Fitting a minibinder to the strands and acidic loops of Imm1

How does a small protein hold on to a surface that is partly greasy and partly charged? This site on Imm1, an immunity protein from Actinomycetes, combines strands bearing nonpolar side chains with loops rich in aspartate. A binder has to cover the nonpolar patches while giving polar groups something in return for the water they lose. All structures and binding effects here are computed, and none has been measured.

The target sequence, which may be one domain of the protein: MSSPVHHLTVIRYPADRPGDTVVTVEPTWDDVAAAVSRLDDHEFPIVELSCTEHDDDEALLVIGGRGRYALTQSVPGWQFSDPSRPDREVRLWTSDQGYFCTEREIITDLGLVLRIVEEFYRTGSYDGLDRFAGVADDSEVTP

The starting binder, 63 residues long: MKKKREMKFEFNLNKERDRDLFEWFLKKALRAVGKKSSVSATVYFFFEDGKNFATLKIEREIN

In silico complex, binder last:
């Protein structure tokens, strides 16, 4: 059974050479999970999952790393948000540039990020992803 | 009731990676504006602290 995700895009910016973009066609879940896990808010600031071979402005972006992740549709539509958290601005990326969002939009648990990304990988859809907001609050206390 | 979603960036255009990311997101924004009347994009260029910056904001109205 194939995934509706056709392209995994990894953007990399090494400190000592020009950045590059690596596209994996028809990625496996292991490819996606590894790419998301490699995010570090600096050299690897963004991963994109898209459901078409061409420009997909509805693609899912995973932005950040090192315990601060934002998930957003690439032209803003669906965005992860937990309204119980502060409405305070944060800046992702450890450099002069930034992606600005609020603490409501930040996930700190990579495991939760991977669960949400896996759901999108399997379905190609944002339907039902909002259910993970409550999980983030509850699962941090995991019995 | 209408909801707004946004993505907001700041890029240091003196750096190649920032110019590349700015271009990458700007292309997405331009394509979306051409397809959807509910999407708008704002770009500001400014010079500060010896650096050339751009701010990019992409907004979408959701029903």
């Amino acid at each position: 059974m194939s995934s509706p995700v056709h392209h995994l895009t990894v953007i990399r910016y090494p400190a000592d050479r020009p950045g590059d973009t690596v596209v994996t066609v028809e990625p496996t879940w292991d490819d996606v999970a590894a790419a998301v896990s490699r995010l570090d808010d600096h050299e690897f600031p963004i991963v994109e999952l898209s459901c078409t071979e061409h420009d997909d402005d509805e693609a899912l972006l995973v932005i950040g790393g090192r315990g601060r992740y934002a998930l957003t549709q690439s032209v803003p539509g669906w965005q992860f948000s937990d309204p119980s958290r502060p409405d305070r601005e944060v800046r992702l990326w450890t450099s002069d540039q930034g992606y600005f969002c609020t603490e409501r939009e930040i996930i700190t648990d990579l495991g939760l990020v991977l669960r949400i990304v896996e759901e999108f990988y399997r379905t190609g859809s944002y339907d039902g992803l909002d259910r993970f907001a409550g999980v983030a609050d509850d699962s941090e206390v995991t019995p | 009731m209408k909801k707004k979603r946004e993505m907001k960036f700041e890029f240091n255009l003196n750096k190649e990676r920032d110019r590349d990311l700015f271009e990458w997101f700007l292309k997405k924004a331009l394509r979306a504006v051409g397809k959807k009347s509910s999407v708008s994009a704002t770009v500001y260029f400014f010079f500060e602290d010896g650096k050339n910056f751009a701010t990019l904001k992409i907004e979408r109205e959701i029903n």

The binder's first strand pairs backbone to backbone with target G98 and F100. Its helix lies across target I11, I46 and L61 and presents positive side chains to the acidic loop around target D55, while its third strand rests on target P76. Each trial applies several binder mutations to the working design, the best so far, and is compared with it.

Trial 1 makes M7D, E16P and E59I, and the modelled interaction gets weaker. Binder M7 packs against target T72, S74, P76 and Y99. Aspartate adds a hydrogen bond to Y99 but gives up T72 and S74, and partly burying its charge may be costly. Binder positions 16 and 59 make little or no contact.

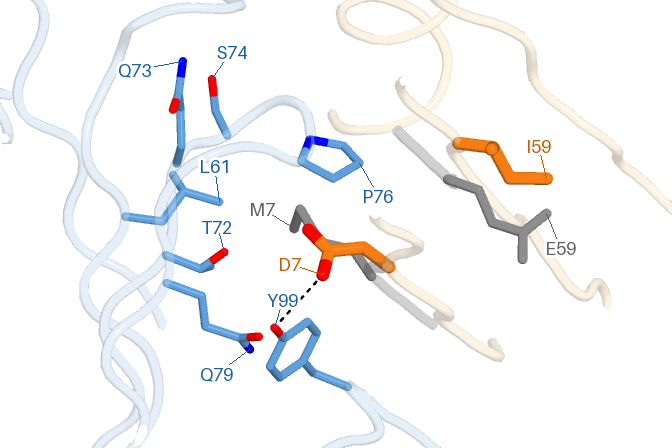
M7D and E59I near target T72, P76 and Y99, with old side chains gray, new ones orange and target residues blue. Dashes in these pictures mark polar contacts in a single prediction; the text follows the consensus of the predictions, so the two can differ.

With F9M, E10S and E16V in trial 2, the modelled interaction holds steady. Methionine covers target W93 and Y99 as phenylalanine does. Serine keeps the hydrogen bond to target G98, which needs only backbone atoms, and the packing on target F100. Binder position 16 stays clear of the interface, and the starting design remains in place.

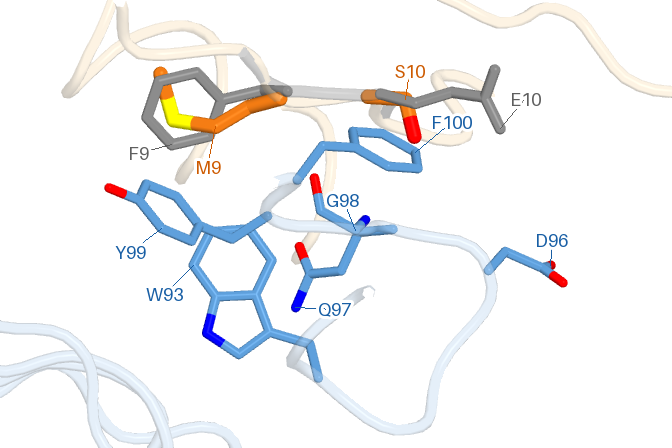
E10S and F9M beside target W93, G98, Y99 and F100.

Trial 3 combines E6D, M7L and F11L, weakening the modelled interaction. Leucine 7 keeps methionine's partners, aspartate 6 keeps the backbone bond to target Q79, and binder position 11 remains marginal. These contacts do not explain the decline, although farther away binder W24 leaves target L61.

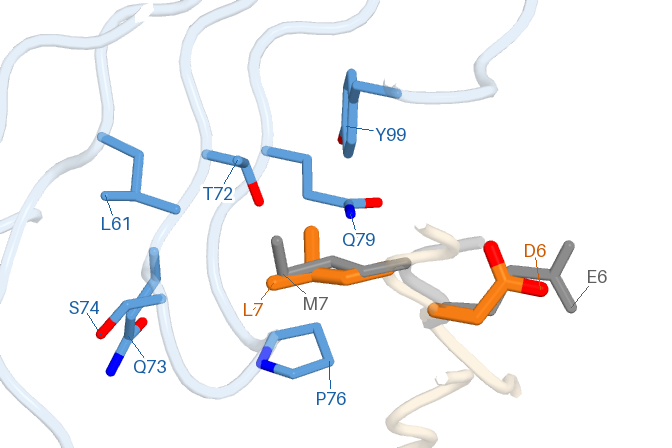
M7L and E6D near target T72, P76, Q79 and Y99.

R5Y, F9D and E59V, in trial 4, give a weaker modelled interaction. Aspartate 9 hydrogen bonds to target T94 and S95 but loses target W93, plausibly a poor trade in an aromatic neighborhood. Tyrosine 5 lacks arginine's hydrogen bond to target G77, and the backbone bond from binder E6 to target Q79 also goes.

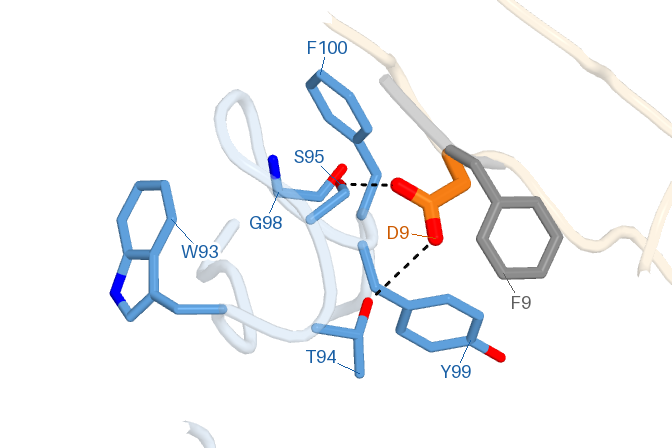
F9D among target W93, T94, S95 and Y99.

Trial 5 introduces E6R, E10K and E23F, and the modelled interaction gets stronger. Binder positions 6 and 10 keep their backbone bonds, lysine 10 adds packing on target Q97, and F23 has no lasting contact. Removing three negative charges and adding two positive ones may suit this acidic target, though no mutation can be credited alone. All three enter the working design.

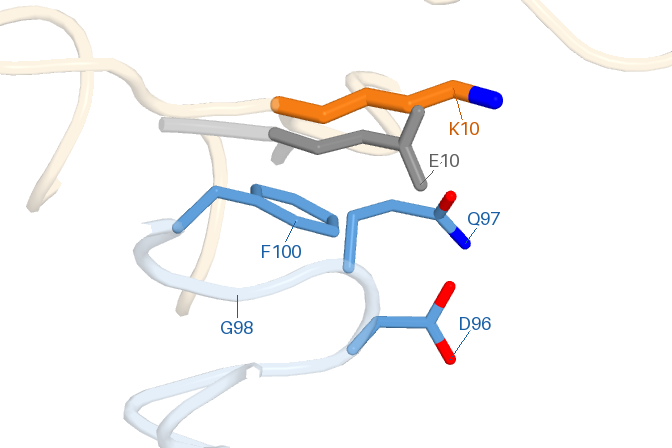
E10K beside target Q97, G98 and F100.

In trial 6, F11W, D18N and I58R make the modelled interaction much weaker. No reliable binding arrangement emerges, so there are no new contacts to read. Beforehand, binder F11 only grazes the target, D18 hydrogen bonds to target S95 and D96, and I58 rests on target P76. Extra bulk at 11 or charge at 58 could be disruptive.

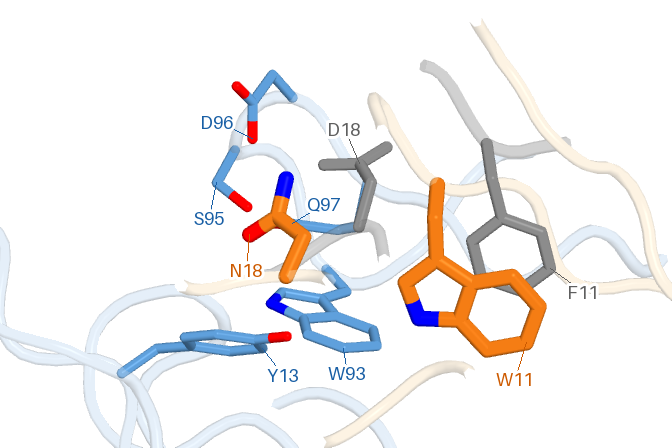
D18N and F11W near target Y13, S95, D96 and Q97.

Trial 7 brings K10R, F25W and R60Y, and the modelled interaction weakens sharply. Arginine 10 keeps lysine's contacts and tryptophan 25 still meets target I46 and L61, but tyrosine 60 forfeits the salt bridge to target E58. The binder shifts, and its first strand loses contacts with target T72 and Q79, suggesting that the larger side chains fit only at a cost elsewhere.

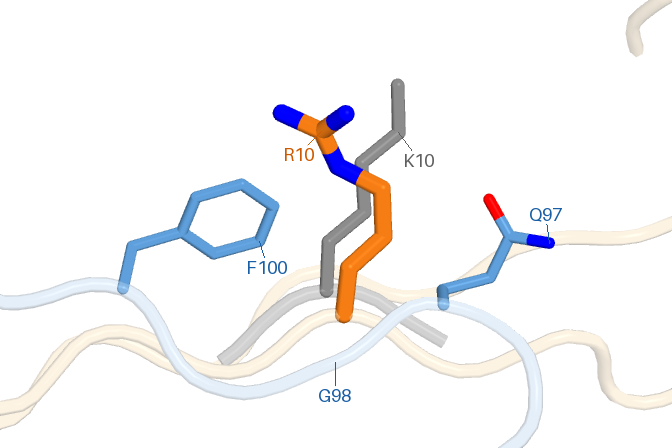
K10R next to target Q97, G98 and F100.

R6K, K8M and D18N leave the modelled interaction about the same in trial 8. Backbone bonds at binder positions 6 and 8 survive, while methionine drops the salt bridge to target E89. Asparagine 18 removes a negative charge near target D96 and bonds to target Y13 and Q97, so gains and losses may cancel. D18N alone seems unlikely to explain trial 6. The working design is unchanged.

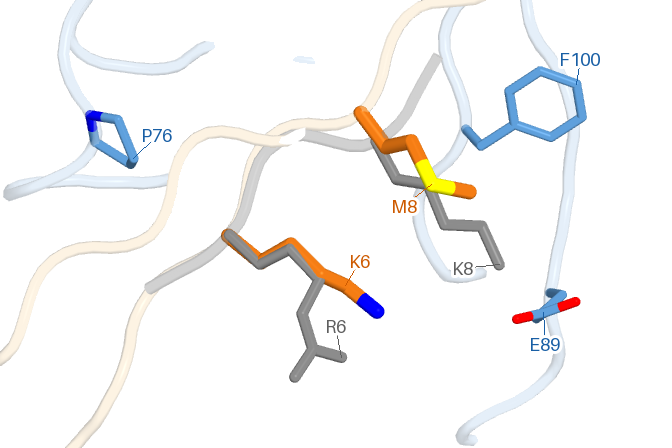
K8M and R6K near target P76, E89 and F100.

Trial 9 tests R6Y, D18G and F53Y, with no clear change in the modelled interaction. Tyrosine 6 keeps the backbone bond to target Q79. Glycine 18 gives up aspartate's hydrogen bonds but also its likely repulsion from target D96, and tyrosine 53 loses the packing on target Q97. These side chains appear to have some latitude, but the mutations are not kept.

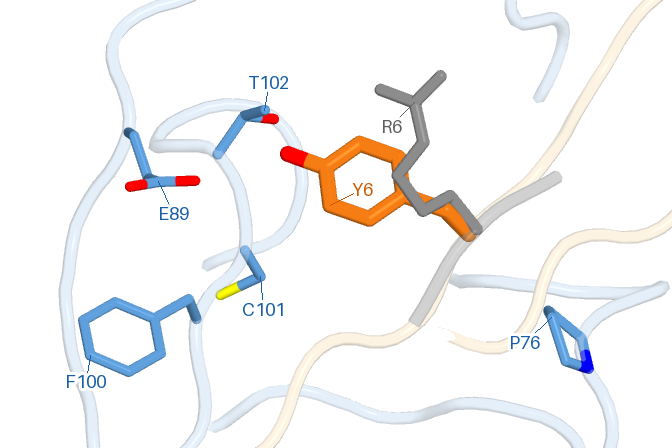
R6Y with target P76, E89 and F100.

A much weaker modelled interaction follows K10R, D18E and L21Y in trial 10. Arginine 10 approaches the like-charged target R91, and glutamate 18 stays near target D96. Tyrosine 21 adds hydrogen bonds to the backbone of target R12 and D20, but binder W24 and F25 both leave target L61. Charge repulsion and a poorly seated helix could each contribute.

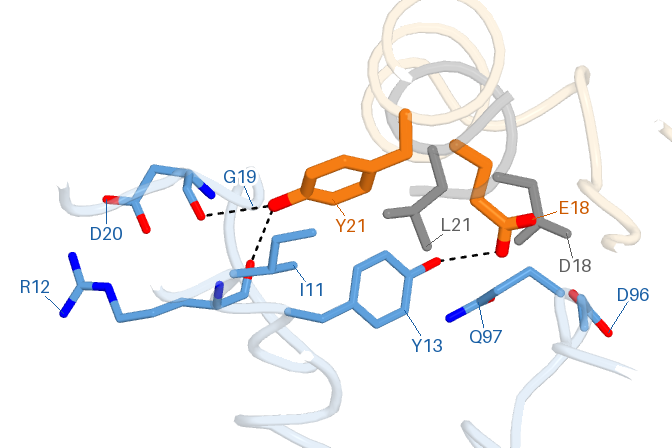
L21Y and D18E among target I11, R12, Y13, D20 and Q97.

Trial 11 joins L21Y with R31Q and I58V, and the modelled interaction is weaker. Tyrosine again reaches the backbone of target D20, and binder W24 again loses target L61, hinting that the ring displaces the helix. Neutral glutamine 31 gives up the salt bridge to target D55, while valine 58 still touches target P76.

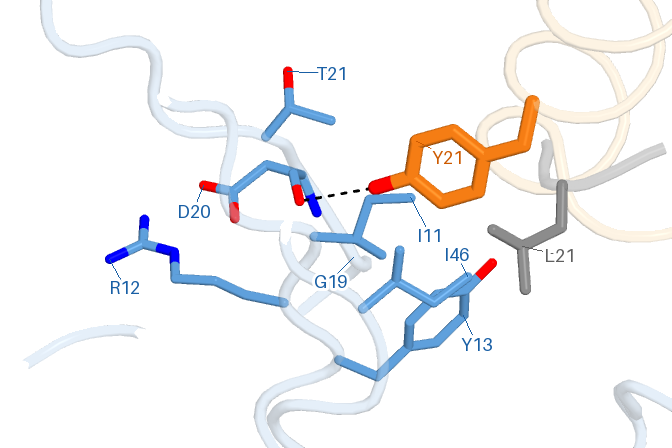
L21Y near target I11, Y13, D20 and T21.

For R17Y, F25N and R60S, trial 12 shows a weaker modelled interaction. Tyrosine 17 gains target I11 but loses target H42 and W93. Small, polar asparagine 25 abandons the greasy target I46 and L61. Serine 60 trades the salt bridge with target E58 for a hydrogen bond to the backbone of target P76. Lost packing and charge pairing are both plausible causes.

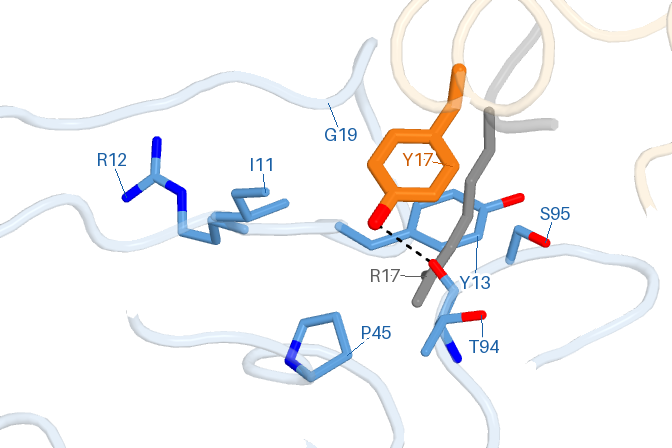
R17Y beside target I11, Y13, T94 and S95.

Trial 13 makes N12A, D18S and D20I, and the modelled interaction gets far weaker. Alanine cannot make asparagine's hydrogen bond to target D96, serine 18 bonds to target Q97 instead of S95 and D96, and isoleucine 20 only brushes the surface. The binder moves, losing contacts with target L61, T72 and Q79. Since position 18 tolerates even glycine, N12A is a stronger suspect than D18S.

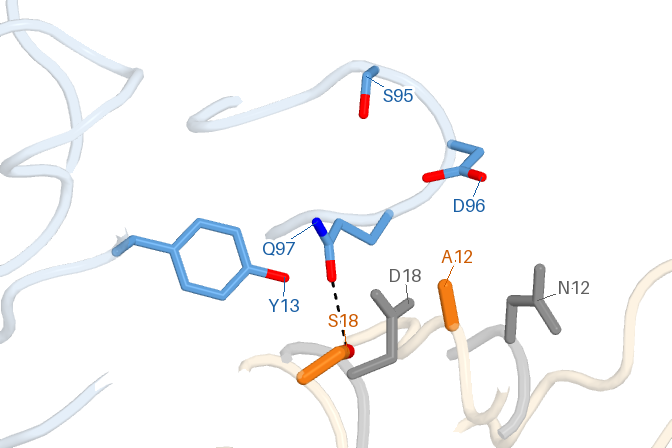
D18S and N12A near target S95, D96 and Q97.

With K36Y, F53N and I58W, the modelled interaction weakens in trial 14. Tyrosine 36 loses the salt bridge to target E58, and asparagine 53 hardly reaches target Q97. Tryptophan 58 spreads from target P76 onto S74 and V75, yet the binder's first strand loses contacts with target T72, Q79 and E89. The bulky ring may crowd that strand.

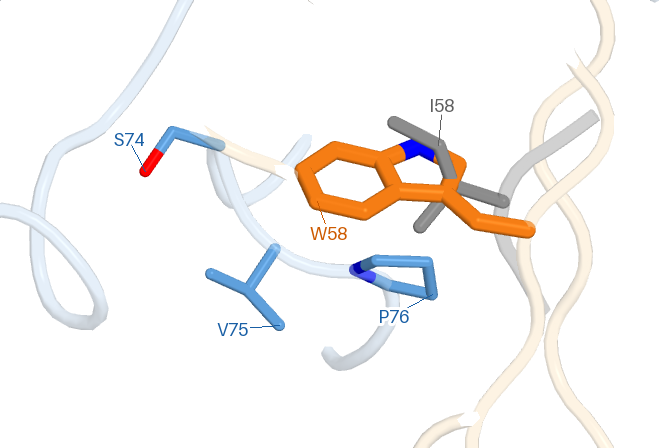
I58W against target S74, V75 and P76.

Trial 15 applies F9L, N12L and R60P, leaving the modelled interaction much weaker. Leucine 9 still packs on target Y99, but leucine 12 cannot hydrogen bond to target D96. Proline 60 loses the salt bridge to target E58 and, lacking a backbone NH, may distort the binder's sheet. The binder shifts, again losing its contacts with target T72 and Q79.

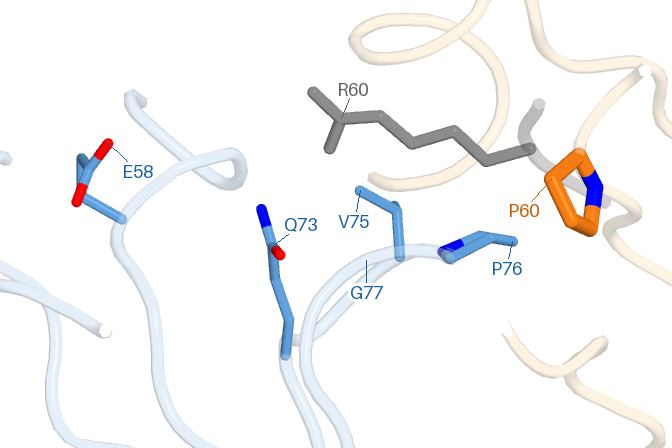
R60P near target E58, V75 and P76.

M7N, D18R and R31K weaken the modelled interaction in trial 16. Asparagine 7 hydrogen bonds to target T72, Q79 and Y99, among others, but these bonds may only repay the cost of shedding water. Arginine 18 packs on target Y13 and Q97 without pairing with D96. Salt bridges disappear between binder position 31 and target D55, and between binder K15 and target D96.

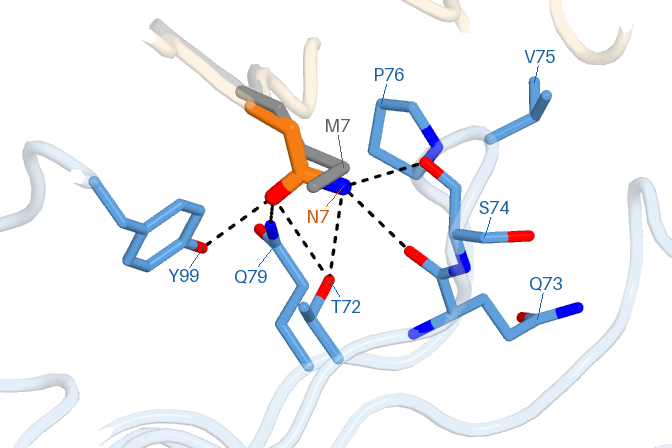
M7N among target T72, S74, P76, Q79 and Y99.

Trial 17 combines R5E, R6E and K10R, and the modelled interaction weakens greatly. Both glutamates merely graze target P76, and the contacts these positions made with target Q79 vanish. Added negative charge probably suits this acidic target poorly. Arginine 10 again nears target R91, and each trial containing K10R has fared much worse, though none isolates it.

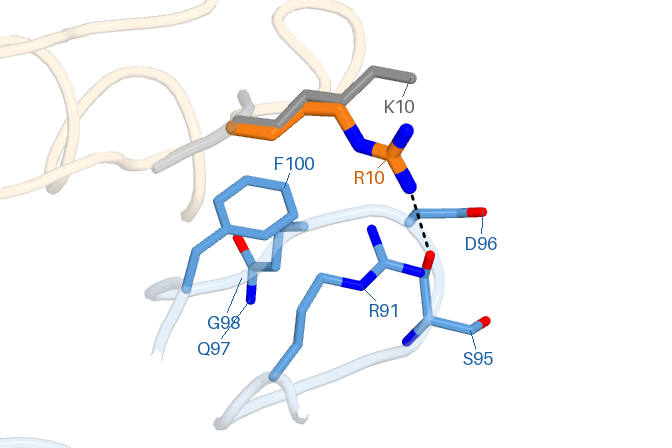
K10R with target R91, G98 and F100.

Trial 18 makes M7V, R17D and I62V, and the modelled interaction gets stronger. Valine 7, whose branched shape suits a strand, keeps target T72, P76 and Y99 while releasing S74. Aspartate 17 packs on target Y13 and P18 and hydrogen bonds to the backbone of target G19, and valine 62 settles on target G77. Binder F9 gains target I63, while binder L21 moves onto target I46. Smaller side chains may allow a closer fit, but the credit is shared. All three are kept.

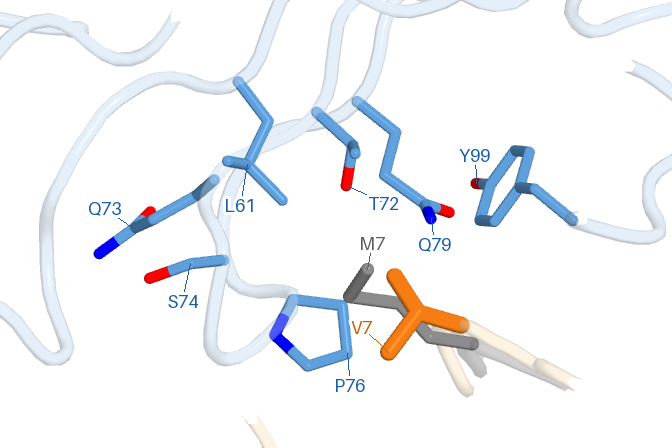
M7V beside target T72, P76 and Y99.

The best design overall therefore carries E6R, M7V, E10K, R17D, E23F and I62V. Its interface is predicted with confidence, and its modelled interaction is stronger than that of the starting binder.

The final sequence: MKKKRRVKFKFNLNKEDDRDLFFWFLKKALRAVGKKSSVSATVYFFFEDGKNFATLKIEREVN

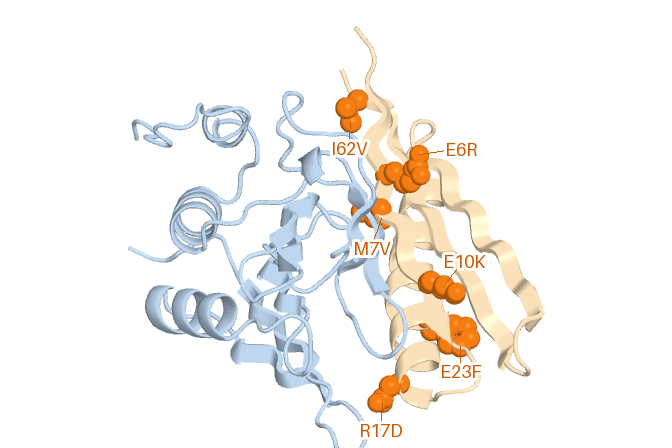
The whole final complex, with the target pale blue, the binder pale orange and side chains that differ from the start as orange spheres.

The predictions favor a binder whose first strand stays anchored, with backbone bonds from positions 6, 8 and 10 to target Q79, F100 and G98. Valine at binder position 7 appears in the best design, whereas aspartate, asparagine and even leucine appear in weaker ones. Position 9 seems to want phenylalanine or methionine against target Y99. Along the helix, binder L21, W24 and F25 supply nonpolar cover for target I11, I46 and L61, and binder I58 does the same for target V75 and P76.

Around this core, the predictions favor a hydrogen-bond donor at binder position 12 and lysine at 15, both facing target D96. Positive side chains at binder positions 28, 31, 35, 36 and 60 meet target E48 and the acidic run from D55 to E58. Binder position 18 is more forgiving, and R17D shows that a well-placed negative charge can be accommodated.

They disfavor arginine at binder position 10, acids at 5 and 6, aspartate at 9, and extra bulk at 21, 25 or 58, although each was tested only alongside other mutations. Above all, they favor keeping the strand and helix seated, since new local contacts repeatedly fail to strengthen the modelled interaction when existing ones slip away.